The target is an acyl carrier protein from Streptomyces: MFDEMRSQMSQTPGTENGADRIPELWAEVLGAGSDPNLGFLENGGDSFRALTLSTRIHEETGVEIDFLDILESENVHALRDLLRSAADSS

The starting binder is an antibody Fv: VH: EVQLVQSGAEVKKPGSSVKVSCKASGGNFRNSIISWVRQAPGQGLEWMGVILPLYGLADYAQKFQGRVTITADESTSTAYMELSSLRSEDTAVYYCARSENIYSFLYILYWGQGTLVTVSS VL: NFMLTQPHSVSESPGKTVTISCTRSSGSIGTSSVQWYQQRPGSAPTTVIYRNSNRASGVPDRFSGSIDSSSNSASLTISGLKTEDEADYYCQSFDPQIPQKVFGGGTKLTVL

A model of the two together, with the target as the first chain:
Amino acid sequence: MFDEMRSQMSQTPGTENGADRIPELWAEVLGAGSDPNLGFLENGGDSFRALTLSTRIHEETGVEIDFLDILESENVHALRDLLRSAADSS
Amino acid sequence: EVQLVQSGAEVKKPGSSVKVSCKASGGNFRNSIISWVRQAPGQGLEWMGVILPLYGLADYAQKFQGRVTITADESTSTAYMELSSLRSEDTAVYYCARSENIYSFLYILYWGQGTLVTVSS
Amino acid sequence: NFMLTQPHSVSESPGKTVTISCTRSSGSIGTSSVQWYQQRPGSAPTTVIYRNSNRASGVPDRFSGSIDSSSNSASLTISGLKTEDEADYYCQSFDPQIPQKVFGGGTKLTVL
Repeated sequence: MFDEMRSQMSQTPGTENGADRIPELWAEVLGAGSDPNLGFLENGGDSFRALTLSTRIHEETGVEIDFLDILESENVHALRDLLRSAADSS
Repeated sequence: EVQLVQSGAEVKKPGSSVKVSCKASGGNFRNSIISWVRQAPGQGLEWMGVILPLYGLADYAQKFQGRVTITADESTSTAYMELSSLRSEDTAVYYCARSENIYSFLYILYWGQGTLVTVSS
Repeated sequence: NFMLTQPHSVSESPGKTVTISCTRSSGSIGTSSVQWYQQRPGSAPTTVIYRNSNRASGVPDRFSGSIDSSSNSASLTISGLKTEDEADYYCQSFDPQIPQKVFGGGTKLTVL
């Protein structure tokens, strides 16, 4: 079971690569008190926090997310969906 | 080759302003990110602020807010840093520094040669 | 707000290995990537390491960067030390909460 789980994880391509990291990266940038159900701007985000998050996502996943799209994210799940969509397009 | 060439050394009186230029060559200036960092004699590096020319977006360290203005002229691929109300403590070498694009925002790859600004009465 | 603390100076003989530390005062070192810059006397800084461990173009492979979560620090390691490595070294990270780039105080490396 453990080896099968590792094998399945290692064989899961592209779109799940890094998406599980989004809640953590969001909180690193906005602070531990951020609300995952509120938007990036509603959580006190700004352009430079969004730039930071865009760069961190790129560092961890190789996926390019425009920081302007991060600014307009309505919640953490919307950002995960954006990453998956951008990964499919790249 | 990416290069950043800054304007020459300046001697200023307290209370005046200085404007340092930074001309970029190579790469894509419009998409790049230009930071300004200073170093007082015998001291470390101090970040002052940044501009993203593509978005017209600039921000400044709180210490310099209200005294520093960073601008860019895309037609000449030149960034500028203007510091007003100069004091003797502003004597330093001022560097422009460049990140390749928005995905490299957190780090600097290229540095200008530096511009010595001396503030003395 | 956090600070990055470096030793004021380190020294070592040619051919040996030196490690320069960069300790973050609050929050995790892993929250933002760490860069390292070299500044030879009278010269502008140059980038040595970016994103914790990536060497900038033209930087010899004897330079390496690493992160240690247990000591909340980053390290620059220079093996096969050469006299031309004598310089000041600065670490840098980013604080998204204020936001700005944060530099360490710098470390003077002497090669004797």

Binder residues carry H: or L: for the heavy or light chain, each numbered sequentially, and target residues have no prefix. The site is mostly helical, centering on S47 to E59, with E28, V29, E64, F67 and L68 around it. Structures and outcomes are computed, not measured, with each effect judged by comparing predicted interfaces.

What happens with F to L at position H:105, where the ring rests on F48 and L51? The mutant ranks better and becomes the working design. Leucine touches L51 and T52, and its backbone hydrogen-bonds to T55, while H:I102 gives up its own bond to T55 and its packing on L51. The smaller side chain may let the loop settle differently against the helix.

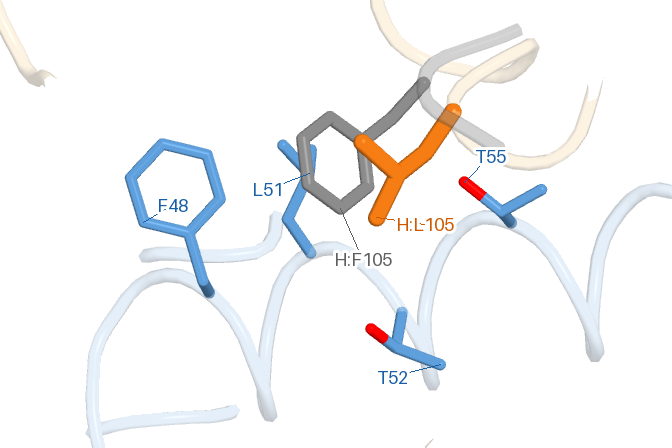
F to L at position H:105, with the old side chain gray, the new one orange, and target residues F48, L51, T52 and T55 blue. Throughout, dashed lines are the polar contacts of just the one model drawn; a bond that most other predictions lack is treated as absent in the text.

How about L to F at position H:106, which contacts T55 and R56, with I to L at position L:98, which only grazes R49? The calculation favors the pair, and both are carried forward. H:F106 spans T52, T55, R56 and E59, while L:L98 stays peripheral. The ring plausibly covers more of the carbon-rich parts of these polar side chains, though neither substitution is tested alone.

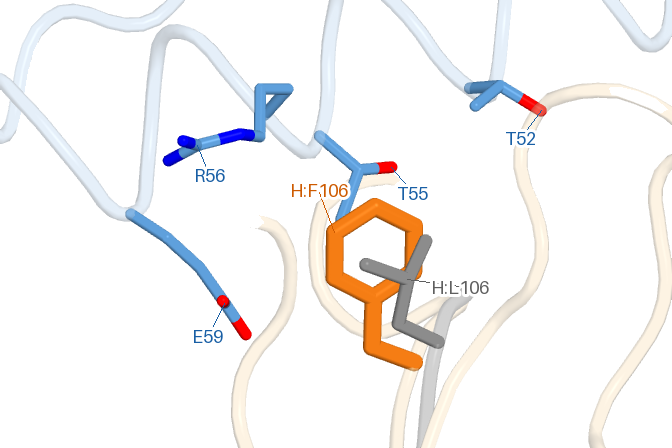
L to F at position H:106, with T52, T55, R56 and E59.

What if that ring is exchanged, F to T at position H:106, alongside I to E at position H:102, which now just brushes L51 and T55? This mutant ranks worse. Threonine touches T55 and hydrogen-bonds to E59, and the glutamate remains marginal. The new bond may not replace the packing on T52 and R56, though the added charge could also count.

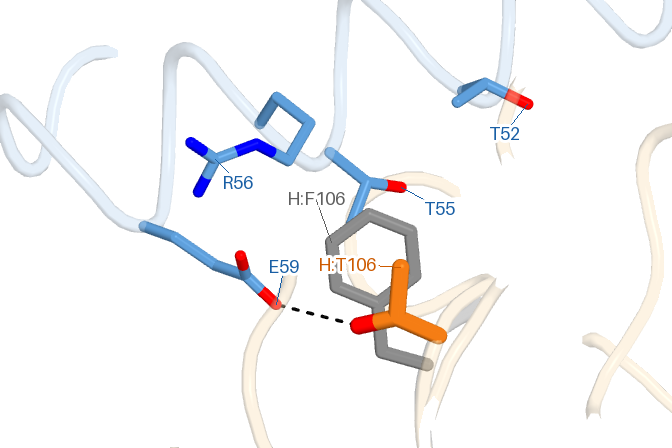
F to T at position H:106, with T52, T55, R56 and E59.

How does F to T at position H:106 fare with I to F at position H:108, a residue without stable target contact? It ranks far worse than the working design. Threonine again meets T55 and E59, and H:F108 finds no lasting partner. Losing the H:106 ring probably matters, but the contacts do not explain the steeper drop.

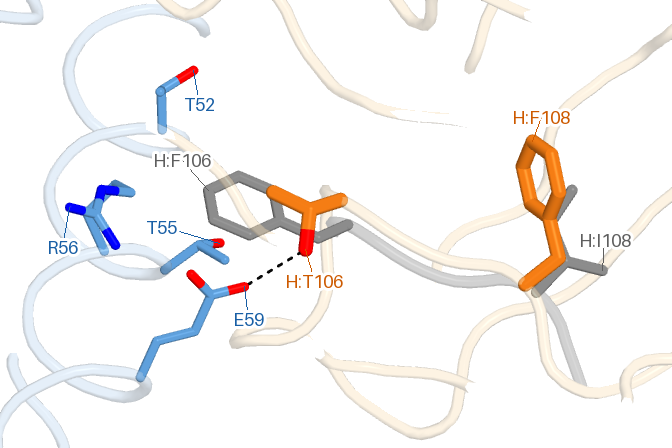
F to T at position H:106 and I to F at position H:108, with T52, T55, R56 and E59.

What follows from Y to D at position H:55, which lies against F67 and L68, plus F to V at position H:106 on the central helix? The calculation strongly disfavors it. Aspartate hydrogen-bonds to S47 instead, and valine makes no persistent contact. Two packing patches disappear together, and either could account for the decline.

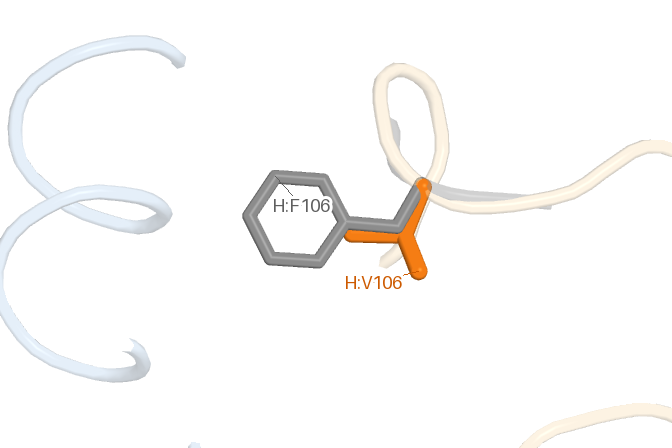
F to V at position H:106, with the old binder laid onto the new pose.

What of V to I at position H:50, touching F48, with L to M at position H:57, touching S47, F48 and F67? The ranking hardly moves, so the working design stays. Both keep their partners, suggesting that this hydrophobic patch accepts modest changes of shape.

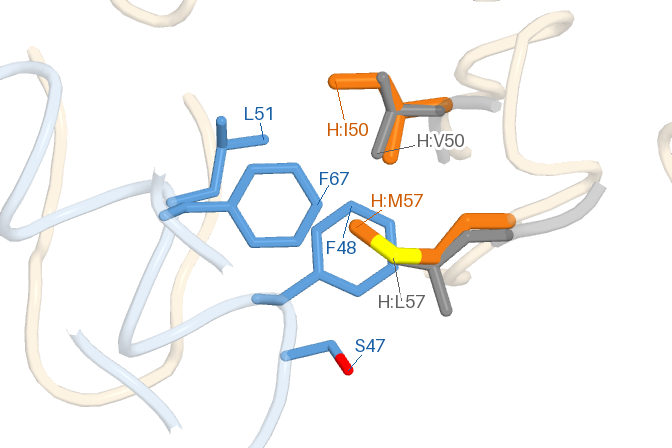
L to M at position H:57 and V to I at position H:50, with S47, F48, L51 and F67.

L:T31 leans on E28 and bonds to R56 through its backbone, so what does T to N at position L:31 do? It ranks about the same. Asparagine keeps the backbone bond, while the E28 contact and a bond from L:G30 to R56 vanish. Those two seem dispensable.

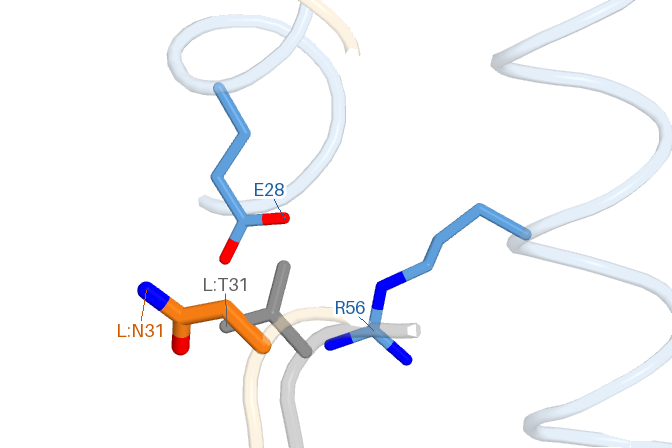
T to N at position L:31, with E28 and R56.

How does L to M at position L:98, at the fringe of R49, compare? The calculation has no clear preference. Methionine also only skims R49, probably too lightly for its shape to matter.

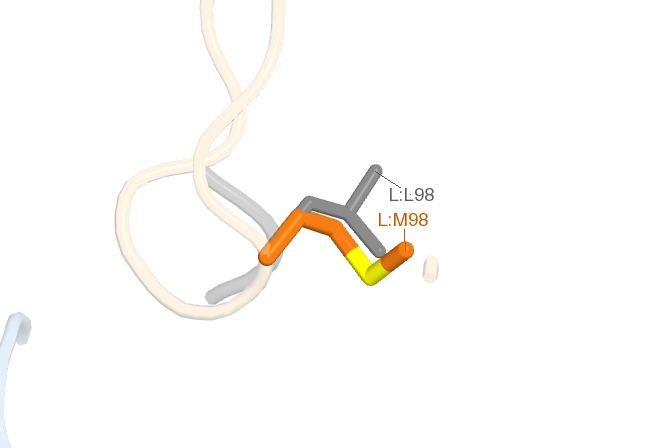
L to M at position L:98.

What comes of Y to L at position H:103, which sits against H58 and E64, together with F to V at position H:106, which covers T52, T55, R56 and E59? By the model, this mutant is far less likely to bind. Leucine retains both partners, but valine scarcely reaches T55 and E59, and L:S33 loses its hydrogen bond to E59. That points toward H:106 without clearing H:103.

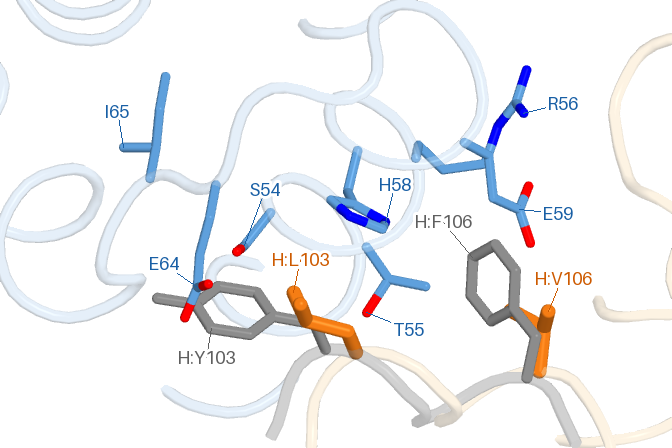
Y to L at position H:103 and F to V at position H:106, with T55, R56, H58, E59 and E64.

And Y to F at position H:103, on the same H58 and E64 patch, with L to R at position L:98 near R49? The two designs rank about level. Phenylalanine keeps both contacts and adds I65, while arginine hardly meets R49. The tyrosine hydroxyl appears unnecessary.

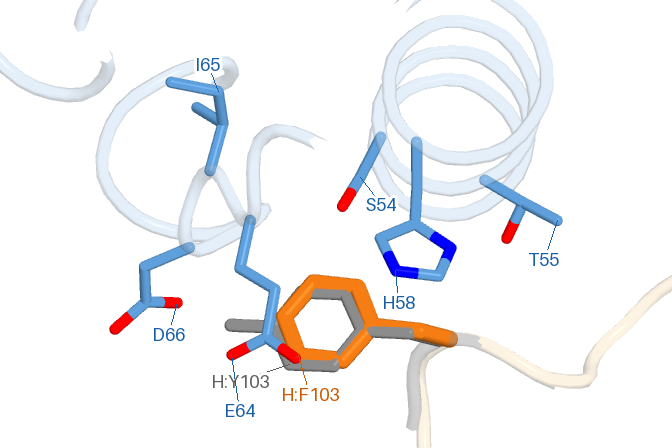
Y to F at position H:103, with H58, E64 and I65.

What results from P to L at position L:96, resting on E28 and V29, with I to T at position H:102, loosely beside L51 and T55? The mutant ranks better, and both substitutions enter the working design. Leucine keeps E28 and trades V29 for T52 and R56, while threonine remains at the margin. Leucine may extend the nonpolar cover that H:F106 gives the helix, although the pairing leaves the credit unsettled.

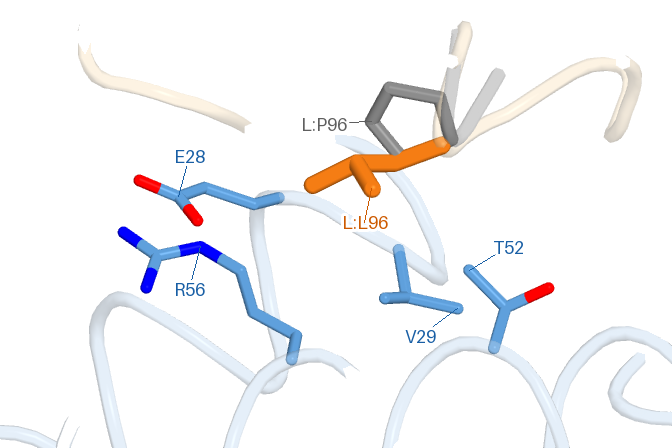
P to L at position L:96, with E28, V29, T52 and R56.

With H:Y103 now against H58, E64 and I65, what about Y to R at position H:103, plus F to V at position H:106 on the helix? This ranks far worse. Arginine touches H58 and forms a salt bridge with E64, but valine holds only T55, and other heavy-chain residues lose contacts with F67 and L68. The charge pair seems unable to offset the lost packing.

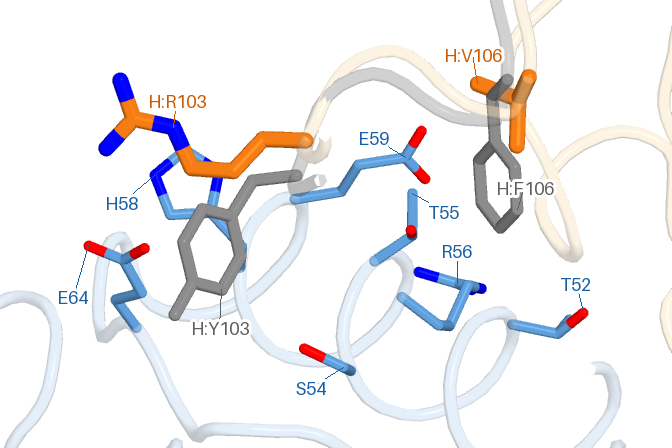
Y to R at position H:103 and F to V at position H:106, with T52, T55, R56, H58, E59 and E64.

The backbone of L:L98 now bonds to R49, so how does L to R at position L:98 fare alone? Its rank is essentially unchanged. Arginine merely brushes R49, suggesting that the bond contributes little.

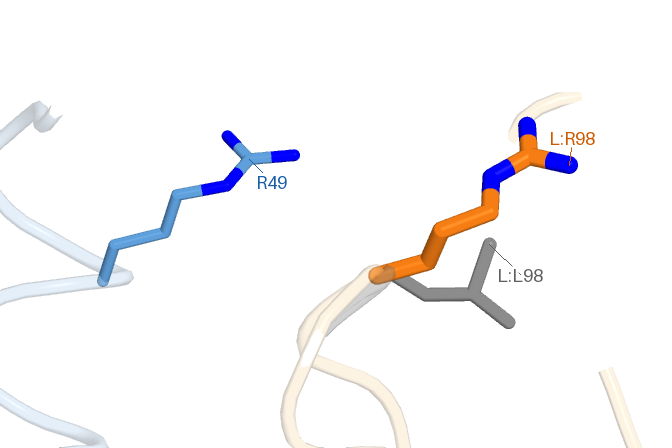
L to R at position L:98, with R49.

What happens with T to W at position H:102, lightly touching L51 and T55, and R to Y at position L:51, lightly touching H58 and E59? The calculation disfavors the mutant. Tryptophan lies against L51, S54 and E64, and tyrosine against E59, but L:S33 loses its backbone bond to E59. Added bulk may disturb the fit, or removing a positive charge near E59 may hurt.

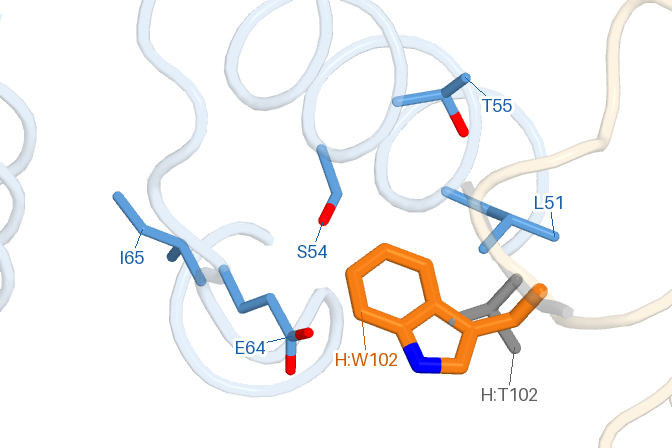
T to W at position H:102, with L51, S54, T55, E64 and I65, and the old binder laid onto the new pose.

What if a residue bonded to R49 shrinks, L to S at position L:98? By the model, binding is about as likely as for the working design. Serine keeps the backbone bond, and H:L52 slips off F48 and L51 without evident cost. Side-chain identity at L:98 seems to matter little.

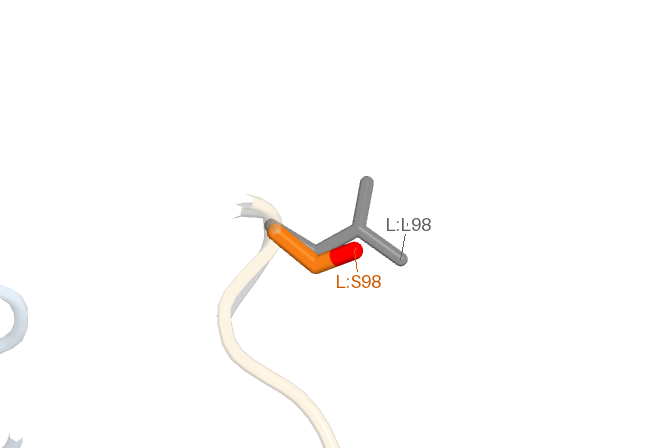
L to S at position L:98.

How does A to K at position H:58, just within reach of F48, combine with D to T at position H:59, which rests on that ring? The calculation rates it on a par with the working design. Lysine only grazes F48, and threonine takes over the aspartate's contact. Charge seems unimportant here, perhaps because neither position meets a charged target residue.

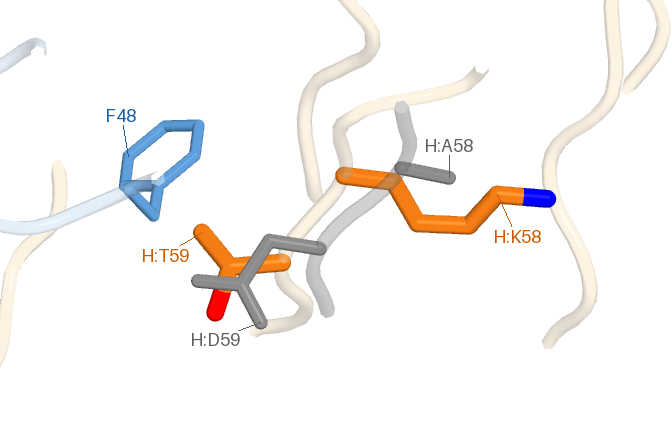
D to T at position H:59 and A to K at position H:58, with F48.

What about Y to F at position H:103, against H58, E64 and I65, with F to L at position H:106, across T52, T55, R56 and E59? This mutant ranks worse. Phenylalanine keeps H58 and E64, but leucine retains only T55. Since H:F103 is tolerated in an earlier mutant, the missing H:106 ring is the likelier cause.

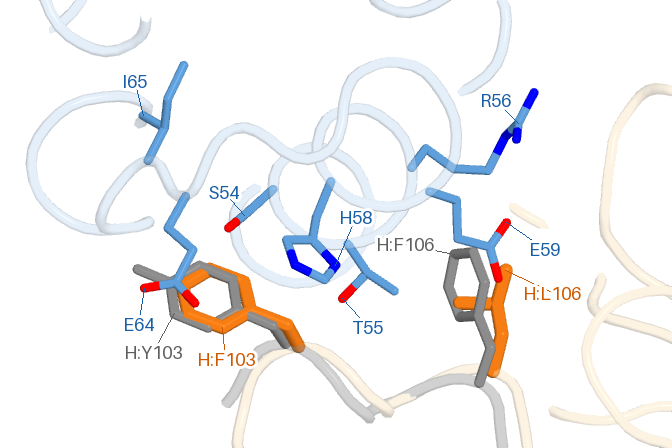
Y to F at position H:103 and F to L at position H:106, with T55, R56, H58, E59 and E64.

What comes of L to F at position L:96, touching E28, T52 and R56, with P to V at position L:99, touching F48, R49 and T52? The model finds this mutant less likely to bind. Phenylalanine keeps the same partners, valine lets go of T52, and the L:S33 backbone bond to E59 disappears. The ring may crowd the helix, or the loop may need proline's rigidity.

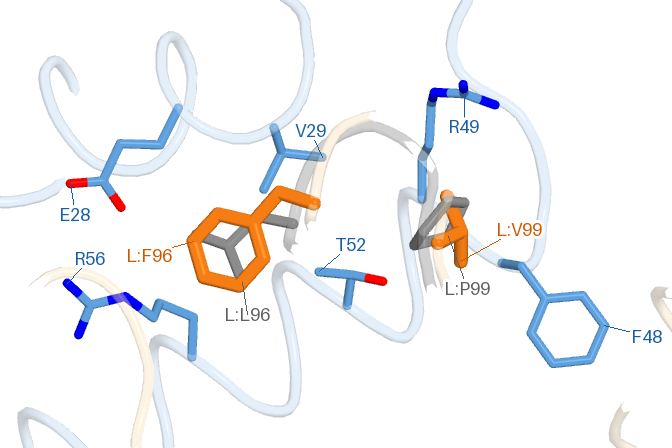
L to F at position L:96 and P to V at position L:99, with E28, F48, R49, T52 and R56.

The best design overall carries H:T102, H:L105, H:F106, L:L96 and L:L98, and ranks far better than the start: VH: EVQLVQSGAEVKKPGSSVKVSCKASGGNFRNSIISWVRQAPGQGLEWMGVILPLYGLADYAQKFQGRVTITADESTSTAYMELSSLRSEDTAVYYCARSENTYSLFYILYWGQGTLVTVSS VL: NFMLTQPHSVSESPGKTVTISCTRSSGSIGTSSVQWYQQRPGSAPTTVIYRNSNRASGVPDRFSGSIDSSSNSASLTISGLKTEDEADYYCQSFDLQLPQKVFGGGTKLTVL

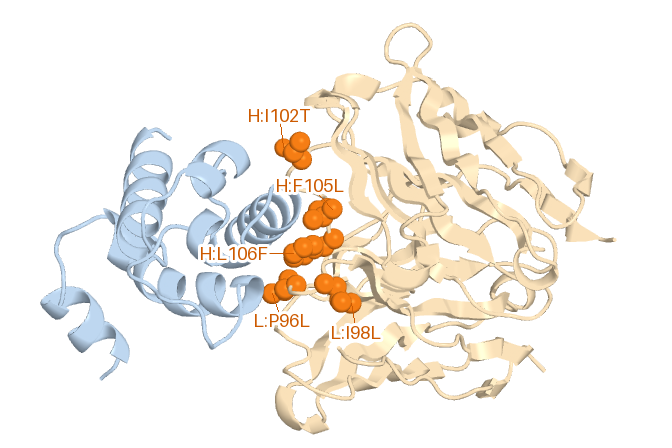
The final complex, with the target pale blue, the binder pale orange, and side chains that differ from the start as orange spheres.

Against this target, the predictions favor broad nonpolar cover of the central helix: phenylalanine at H:106, leucine at H:105, and leucine at L:96 together with threonine at H:102. Around that core, they support keeping an aromatic ring at H:103 against H58 and E64, tyrosine at H:55 against F67 and L68, hydrophobic side chains at H:50 and H:57 over F48, and proline at L:99. L:98 accepts very different side chains. The main thing to avoid is shrinking H:106, since every mutant that removes its ring ranks worse, even with a new hydrogen bond or salt bridge. Large rings at H:102 or L:96 also look risky, though each is tested only beside another substitution.